Mutations in a minibinder against a Hymenobacter CHRD domain-containing protein

A glutamine sits in a loop just before a helix of the target, a CHRD domain-containing protein from Hymenobacter, where its amide can both give and accept hydrogen bonds. The rest of the site includes strands bearing a methionine, a phenylalanine and several histidines.

Target sequence: MNKLTSLFFALGVVALGACNNDDDNVTPANTMMTVSATLDNKQAVPSTASTATGTMTGTFDKTTKVLQYNVTYQGLSPTMGHFHFGKPGKKGNIAVGFNDVSKSPITGTVTLQPSTADSLMAGQLYVNLHSTTYPGGEIRGNVTAK

Starting binder sequence: SLRAYLFDYAKGFYQKVVRAIQAYANQGGSEADDDEAYLAGLIARYEREFRRRVEANPDFNDEDKRYAYETFELILS

This is the structural model for those sequences.
């Protein structure tokens, strides 16, 4: 069940073809964006006294809406974590939940609904990691898509 | 302890919310025009059900209920 859906996202892997390409408007078109965030205490709302840090990296395919993410962290024991809607300094609802945050890295693949994808590309999603000490969130980073 | 029990109770409901969000994310082509608004409505339904169950629990006093509501809100924030 879990493995076969990954292959369906391979439509975004157009770059593996005979791609040595300077050709305009020719397959493979570059549909991939790089996503990243630096997670720290200062971005949390409210900010925390935590010294923990983290990094989110990943790729987003604008055509398939497939987001692949990798979140590393140190200095905390997360209990929960998610992508949320929200601009820097604002809180918002959960957009994408993480299944298992107990080990770094937290990895996953998700197909975003179209307006969630628009929010990602507009810099309006953030990653938040919660802990027992900071149940509302210990460290946070707004995601940049380029 | 009772606080640990109430936290686990809230976390159990939170896990239902995460699964529902993942189910929505995994659907192809059945999105609302505004995913944030859709998910806010979904989360609000789970918040109402959580409150209903907490209020109906004869073992919880008012302090227990307040702790449960505040914990669930923090977990979702």
């Amino acid at each position: 069940m879990n493995k076969l859906t990954s292959l369906f996202f391979a439509l975004g892997v157009v770059a593996l073809g005979a791609c040595n390409n300077d050709d305009d408007n020719v397959t493979p078109a570059n549909t991939m964006m790089t996503v990243s965030a630096t997670l720290d205490n200062k971005q949390a709302v409210p900010s925390t006294a935590s010294t923990a840090t983290g990094t989110m990296t990943g790729t987003f395919d604008k055509t398939t809406k497939v987001l692949q993410y990798n979140v590393t962290y140190q200095g905390l024991s997360p209990t929960m974590g998610h992508f949320h809607f929200g601009k820097p300094g604002k809180k918002g609802n959960i957009a994408v939940g993480f299944n298992d945050v107990s080990k770094s890295p937290i990895t996953g693949t998700v197909t975003l609904q179209p307006s969630t994808a628009d929010s990602l590309m507009a810099g309006q999603l953030y990653v938040n990691l919660h802990s027992t000490t900071y149940p509302g969130g210990e460290i946070r980073g707004n995601v940049t898509a380029k | 302890s009772l606080r640990a029990y109430l936290f686990d109770y809230a976390k159990g409901f939170y896990q239902k919310v995460v699964r529902a969000i993942q189910a929505y994310a995994n659907q192809g082509g059945s999105e609302a025009d505004d995913d944030e608004a859709y998910l806010a409505g979904l989360i609000a339904r789970y918040e109402r059900e959580f409150r209903r169950r907490v209020e109906a629990n004869p073992d919880f006093n008012d302090e227990d209920k307040r702790y449960a509501y505040e914990t669930f809100e923090l977990i979702l924030s």

All structures and outcomes here are computed predictions that no measurement has verified.

The binder has 77 residues and three helices. At the start, helix 1 meets target residues including Met80, His82, Ile94 and that glutamine, Gln113. Helix 2 reaches target Phe85, Ser115 and Thr116, and helix 3 lies against target Met80 and Pro135. Each binder mutant is compared with the baseline, the best design up to that point.

1. Problem: What does leucine in place of Ala40, in helix 2, do? Solution: It is predicted to impair binding, so alanine stays. Both side chains only graze target Asn93, so the added bulk finds little to rest on. Binder Phe7 gains a contact with target Thr132, but the contacts do not explain the decline.

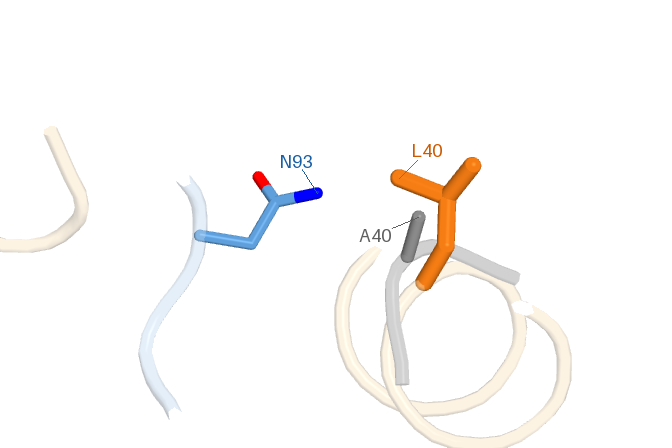
Leucine (orange) in place of binder Ala40 (gray), with target Asn93 in blue. These views use one predicted model apiece and draw its polar contacts as dashes; some don't hold up in repeat predictions, and the text doesn't count them.

2. Problem: How does lysine in place of Glu31, in the loop after helix 1, fare? Solution: Predicted binding is essentially unchanged, and the baseline stands. Neither residue keeps a contact with the target, which probably explains why reversing the charge matters so little.

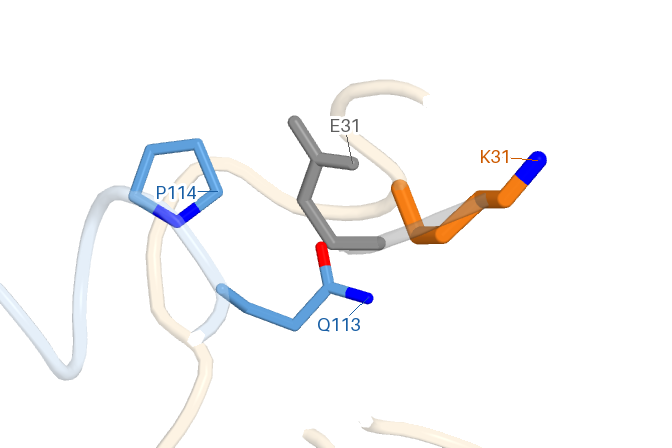
Lysine in place of binder Glu31, with target Gln113 and Pro114.

3. Problem: What follows from methionine in place of Ile75, in helix 3? Solution: The mutant is predicted to bind far more tightly and becomes the baseline. Both side chains rest against target Met80, but the backbone of binder Ser77 now adds hydrogen bonds to target His84 and Asn128. Flexible, unbranched methionine may let the end of the chain settle against these strands in a way that branched isoleucine does not.

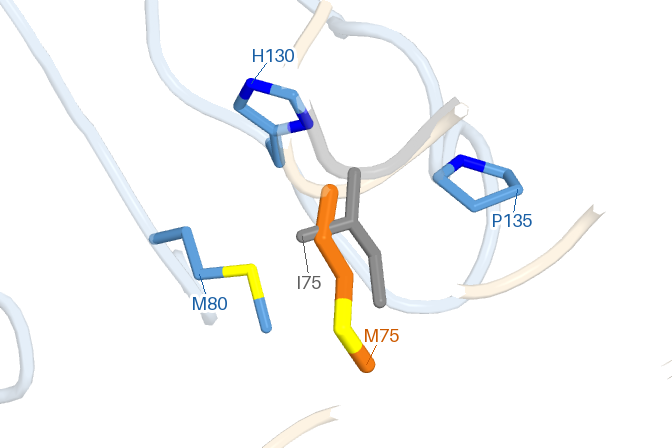
Methionine in place of binder Ile75, with target Met80, His130 and Pro135.

4. Problem: What about phenylalanine in place of Met75? Solution: Predicted affinity is lower, so methionine is kept. The ring still lies against target Met80, and the contacts show no clear cause. A rigid aromatic group may fit this spot less well than a pliable chain, although both are hydrophobic.

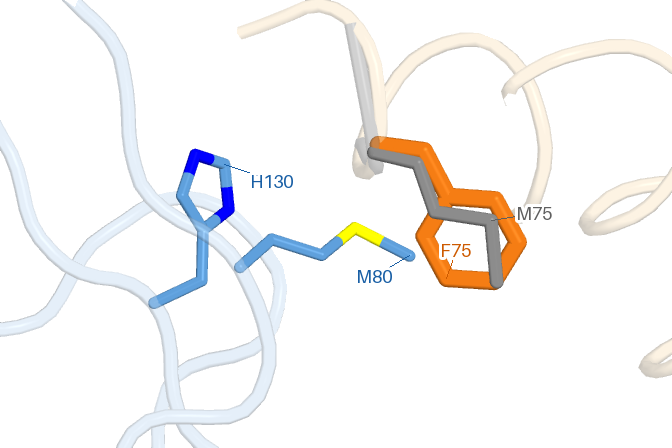
Phenylalanine in place of binder Met75, with target Met80 and His130.

5. Problem: How does glutamate in place of Tyr24, in helix 1, compare? Solution: It is expected to reduce affinity and is dropped. The binder backbone here still hydrogen bonds to target Gln113, but tyrosine's packing against that residue is lost. The broad ring probably gives the glutamine a surface that a smaller, charged side chain cannot.

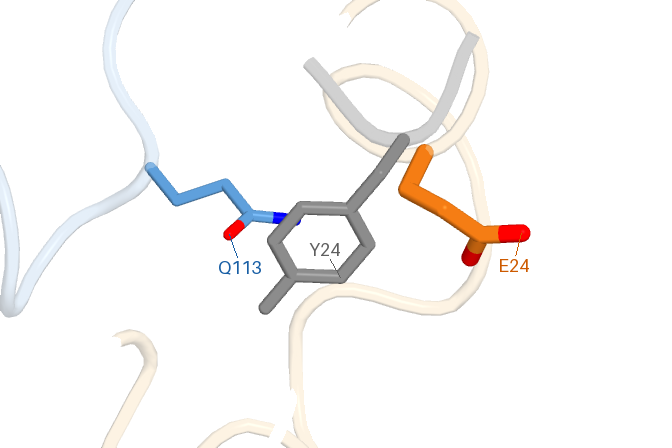
Glutamate in place of binder Tyr24, with target Gln113.

6. Problem: What happens with tyrosine in place of Glu31, in the loop? Solution: Predicted affinity is about the same, and glutamate stays. In this baseline it just brushes target Gln113, while tyrosine makes no lasting contact. The ring appears to have no partner within easy reach.

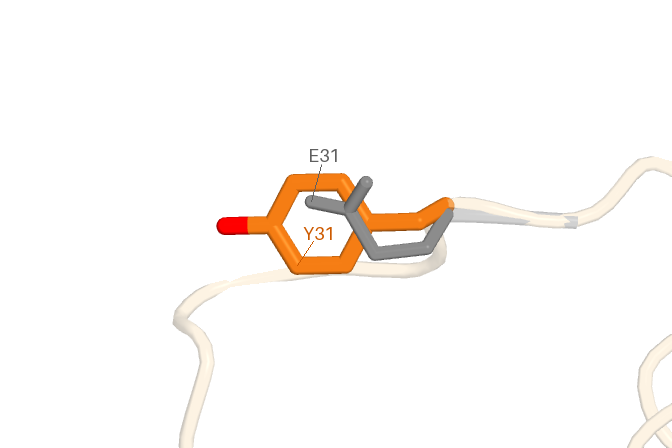
Tyrosine in place of binder Glu31, with no target residue near enough to draw.

7. Problem: What does phenylalanine in place of Glu36, in helix 2, do? Solution: Predicted binding is greatly reduced, and the mutation is discarded. The ring keeps the contact with target Phe85 and adds one with Ser115. However, neighboring binder Asp35 loses the hydrogen bond from its backbone to target Ser115, along with its bonds to the backbone and side chain of Thr116. The bulky ring may push the aspartate out of position.

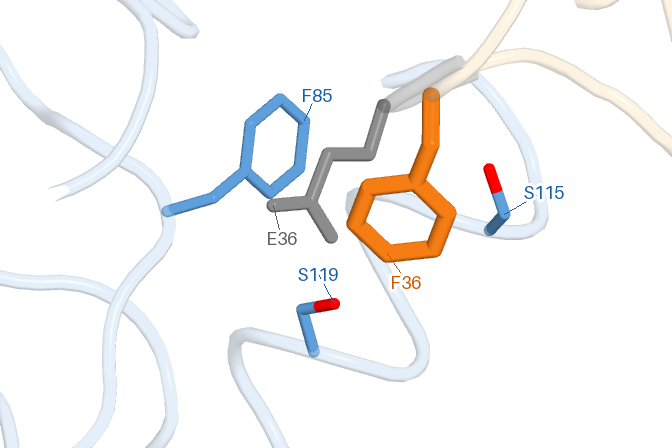
Phenylalanine in place of binder Glu36, with target Phe85, Ser115 and Ser119.

8. Problem: How does glutamate in place of Asp35, also in helix 2, fare? Solution: This mutant is predicted to bind more weakly, so aspartate remains. Glutamate retains the bonds to target Ser115 and gains contact with Pro114, but loses the bonds to Thr116. Backbone NH groups at the start of a helix suit a carboxylate, and an extra methylene probably carries it past the best position.

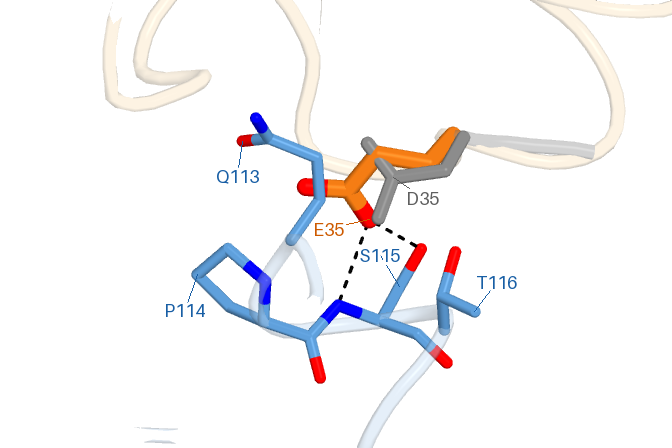
Glutamate in place of binder Asp35, with target Gln113, Pro114, Ser115 and Thr116.

9. Problem: What follows from arginine in place of Glu36? Solution: Little change in affinity is expected, and the baseline stands. Arginine leans on target Phe85 just as glutamate does. With either charge tolerated and phenylalanine disfavored, a flexible polar chain seems to matter more here than the sign of its charge.

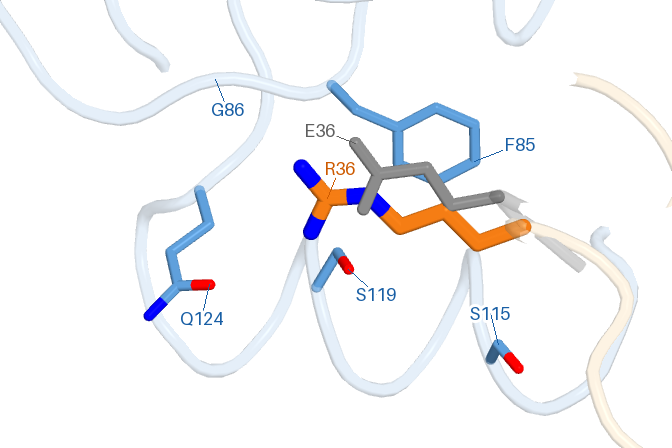
Arginine in place of binder Glu36, with target residues including Phe85 and Ser115.

10. Problem: What about serine in place of Asp33, in the loop? Solution: Predicted binding stays about level, and the mutation is not kept. Each residue only skims target Ser115, which suggests that the negative charge here contributes little to the interface.

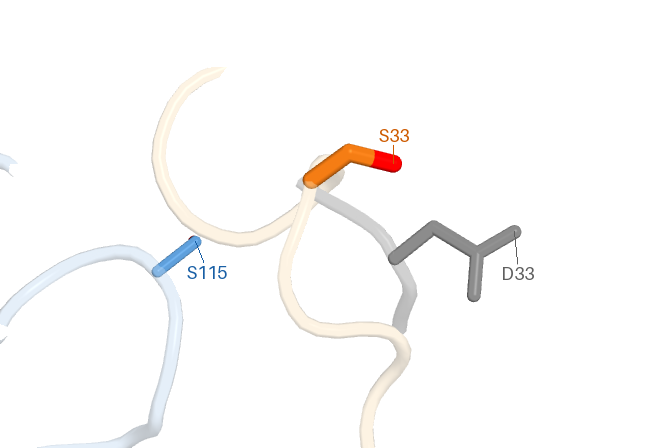
Serine in place of binder Asp33, with target Ser115.

11. Problem: What happens with proline in place of Gly29, in the same loop? Solution: It is expected to enhance affinity and joins the baseline. Proline, like glycine, hardly meets target Gln113, but the backbone of binder Gly28 gains a hydrogen bond to that residue. Proline restricts backbone rotation and may hold the loop in a shape that presents its neighbor to the target.

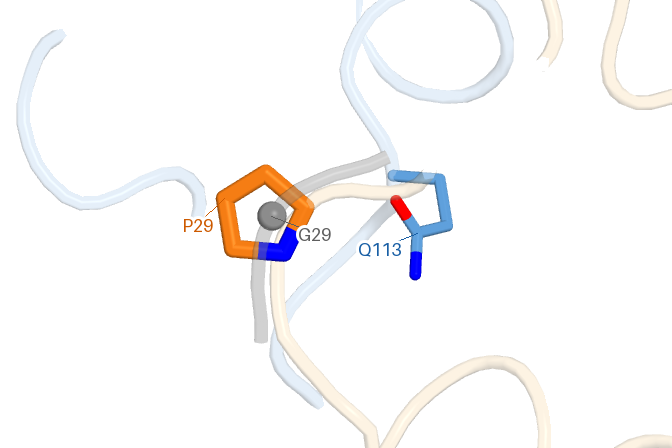
Proline in place of binder Gly29, with target Gln113.

12. Problem: How does leucine in place of Ala40 fare with Met75 and Pro29 in the binder? Solution: Predicted binding is about unchanged, so alanine stays. Leucine now rests against target Asn93, which alanine scarcely reaches, and the backbone of binder Glu36 gains a hydrogen bond to it. These contacts may offset whatever cost leucine carries in mutant 1, but they bring no net advantage.

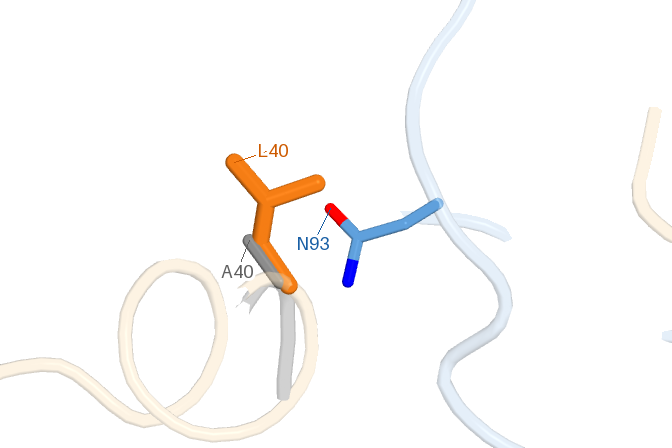
Leucine in place of binder Ala40, with target Asn93.

13. Problem: What does leucine in place of Tyr24 do? Solution: Predicted affinity is lower, and tyrosine is retained. As with glutamate, the backbone bond to target Gln113 survives while the packing disappears. Elsewhere, binder Gln22 gains a hydrogen bond to target Asn99, and binder Ser77 trades packing against target Gly136 for a bond to its backbone. Hydrophobicity alone seems a poor substitute for tyrosine's flat ring.

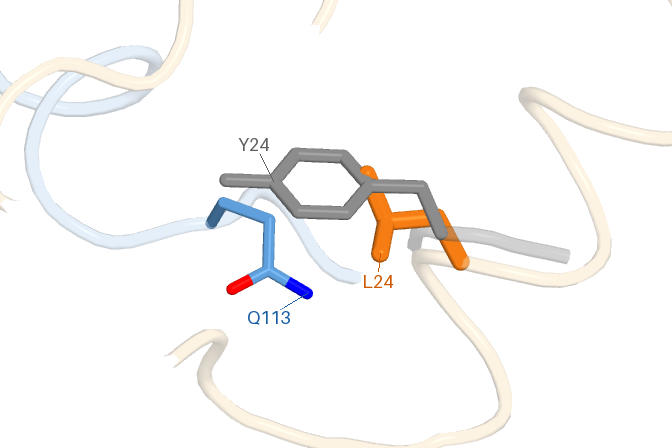
Leucine in place of binder Tyr24, with target Gln113.

14. Problem: How does glutamine in place of Ala25, in helix 1, compare? Solution: It is predicted to improve binding and is carried forward. Alanine only grazes target Val110, Thr111 and Gln113. Glutamine fits against target Val110, Leu112 and Thr116, and hydrogen bonds to the Thr116 side chain and the backbones of Ala95 and Gln113. Its own backbone also bonds to Gln113, while binder Asn26 gains a bond to the target Thr111 backbone and binder Ser30 gains one to Gln113. The longer side chain appears to fill unused space, with an amide suited to the polar groups around it.

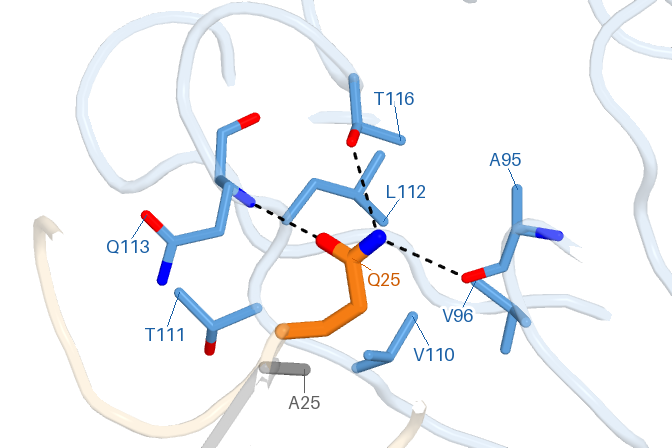
Glutamine in place of binder Ala25, with target residues including Ala95, Val110, Leu112, Gln113 and Thr116.

15. Problem: What follows from histidine in place of Asp35? Solution: Predicted binding is reduced, so aspartate stays. Histidine adds contact with target Pro114 but lacks aspartate's side-chain hydrogen bonds to Ser115 and Thr116. Bonds to target Gln113 from the binder's Gln25 backbone and Ser30 side chain also vanish. Together with the glutamate result, this suggests that both short reach and a carboxylate matter here.

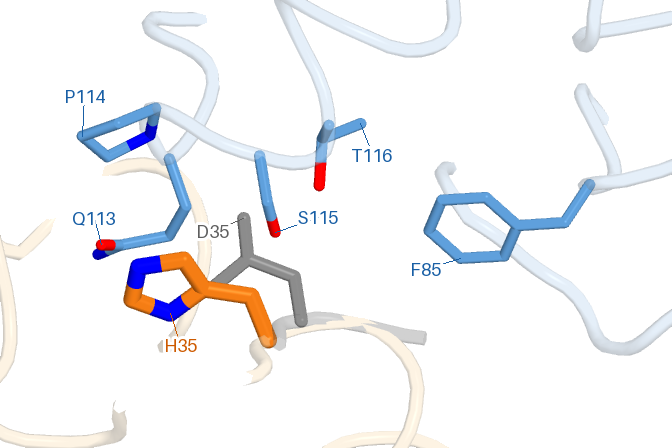
Histidine in place of binder Asp35, with target Phe85, Gln113, Pro114, Ser115 and Thr116.

16. Problem: What happens with arginine in place of Leu76, in helix 3? Solution: The mutant is predicted to bind far more weakly, and leucine is kept. Both residues make only glancing contact with target His84 and Ile94. Binder Phe7 newly meets target Thr79, and binder Tyr14 meets target Ile94, but these contacts do not explain the loss. Leucine may help seat helix 3 in a way that a long, charged side chain disturbs.

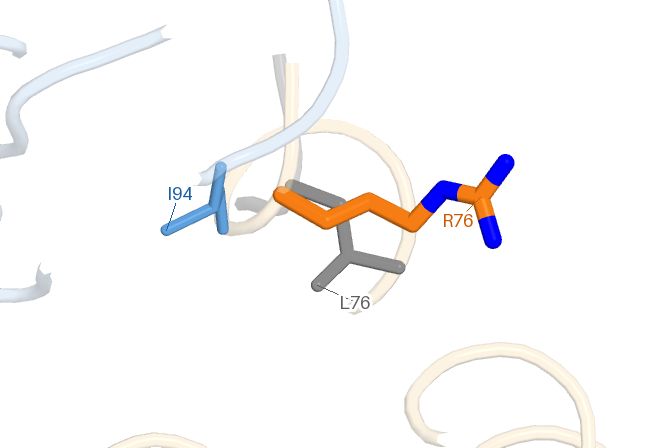
Arginine in place of binder Leu76, with target Ile94.

The best design overall carries glutamine in place of Ala25, proline in place of Gly29 and methionine in place of Ile75. Its predicted affinity is far higher than that of the starting binder, and its interface is modelled with confidence.

Final binder sequence: SLRAYLFDYAKGFYQKVVRAIQAYQNQGPSEADDDEAYLAGLIARYEREFRRRVEANPDFNDEDKRYAYETFELMLS

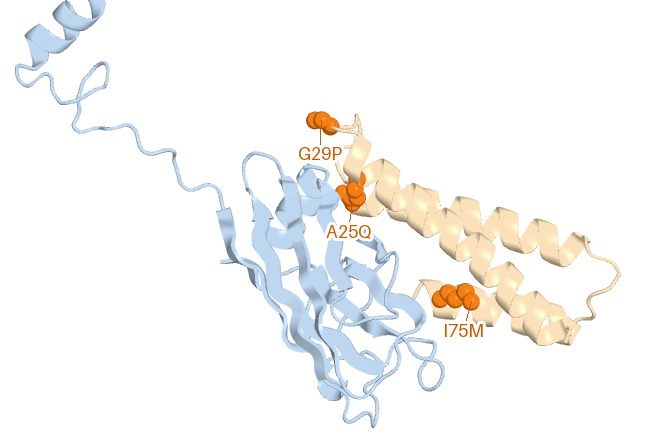
The final complex, with the target pale blue, the binder pale orange and the side chains that differ from the start as orange spheres.

Around target Gln113, Ser115 and Thr116, the predictions favor closely fitted polar contacts. The binder does best with a short aspartate at 35 for the start of the target helix, a glutamine at 25 to reach the target backbone, and a tyrosine ring at 24 against Gln113. Proline at 29 probably helps by shaping the loop.

Along the target strands, they favor flexible methionine at binder position 75 against Met80, leucine at 76, and a flexible side chain of either charge at 36 against Phe85. Binder Tyr14, Val18, Ile21, Leu39, Ile43 and Leu74 supply further packing, and the backbone of binder Ser77 bonds to target His84, Asn128 and His130, though none of these positions is varied here.

The predictions argue most strongly against phenylalanine at binder position 36 and arginine at 76. They also disfavor glutamate or histidine at 35, glutamate or leucine at 24, and isoleucine or phenylalanine at 75. Leucine at 40 is neutral at best, and the mutations tried at 31 and 33 make little difference.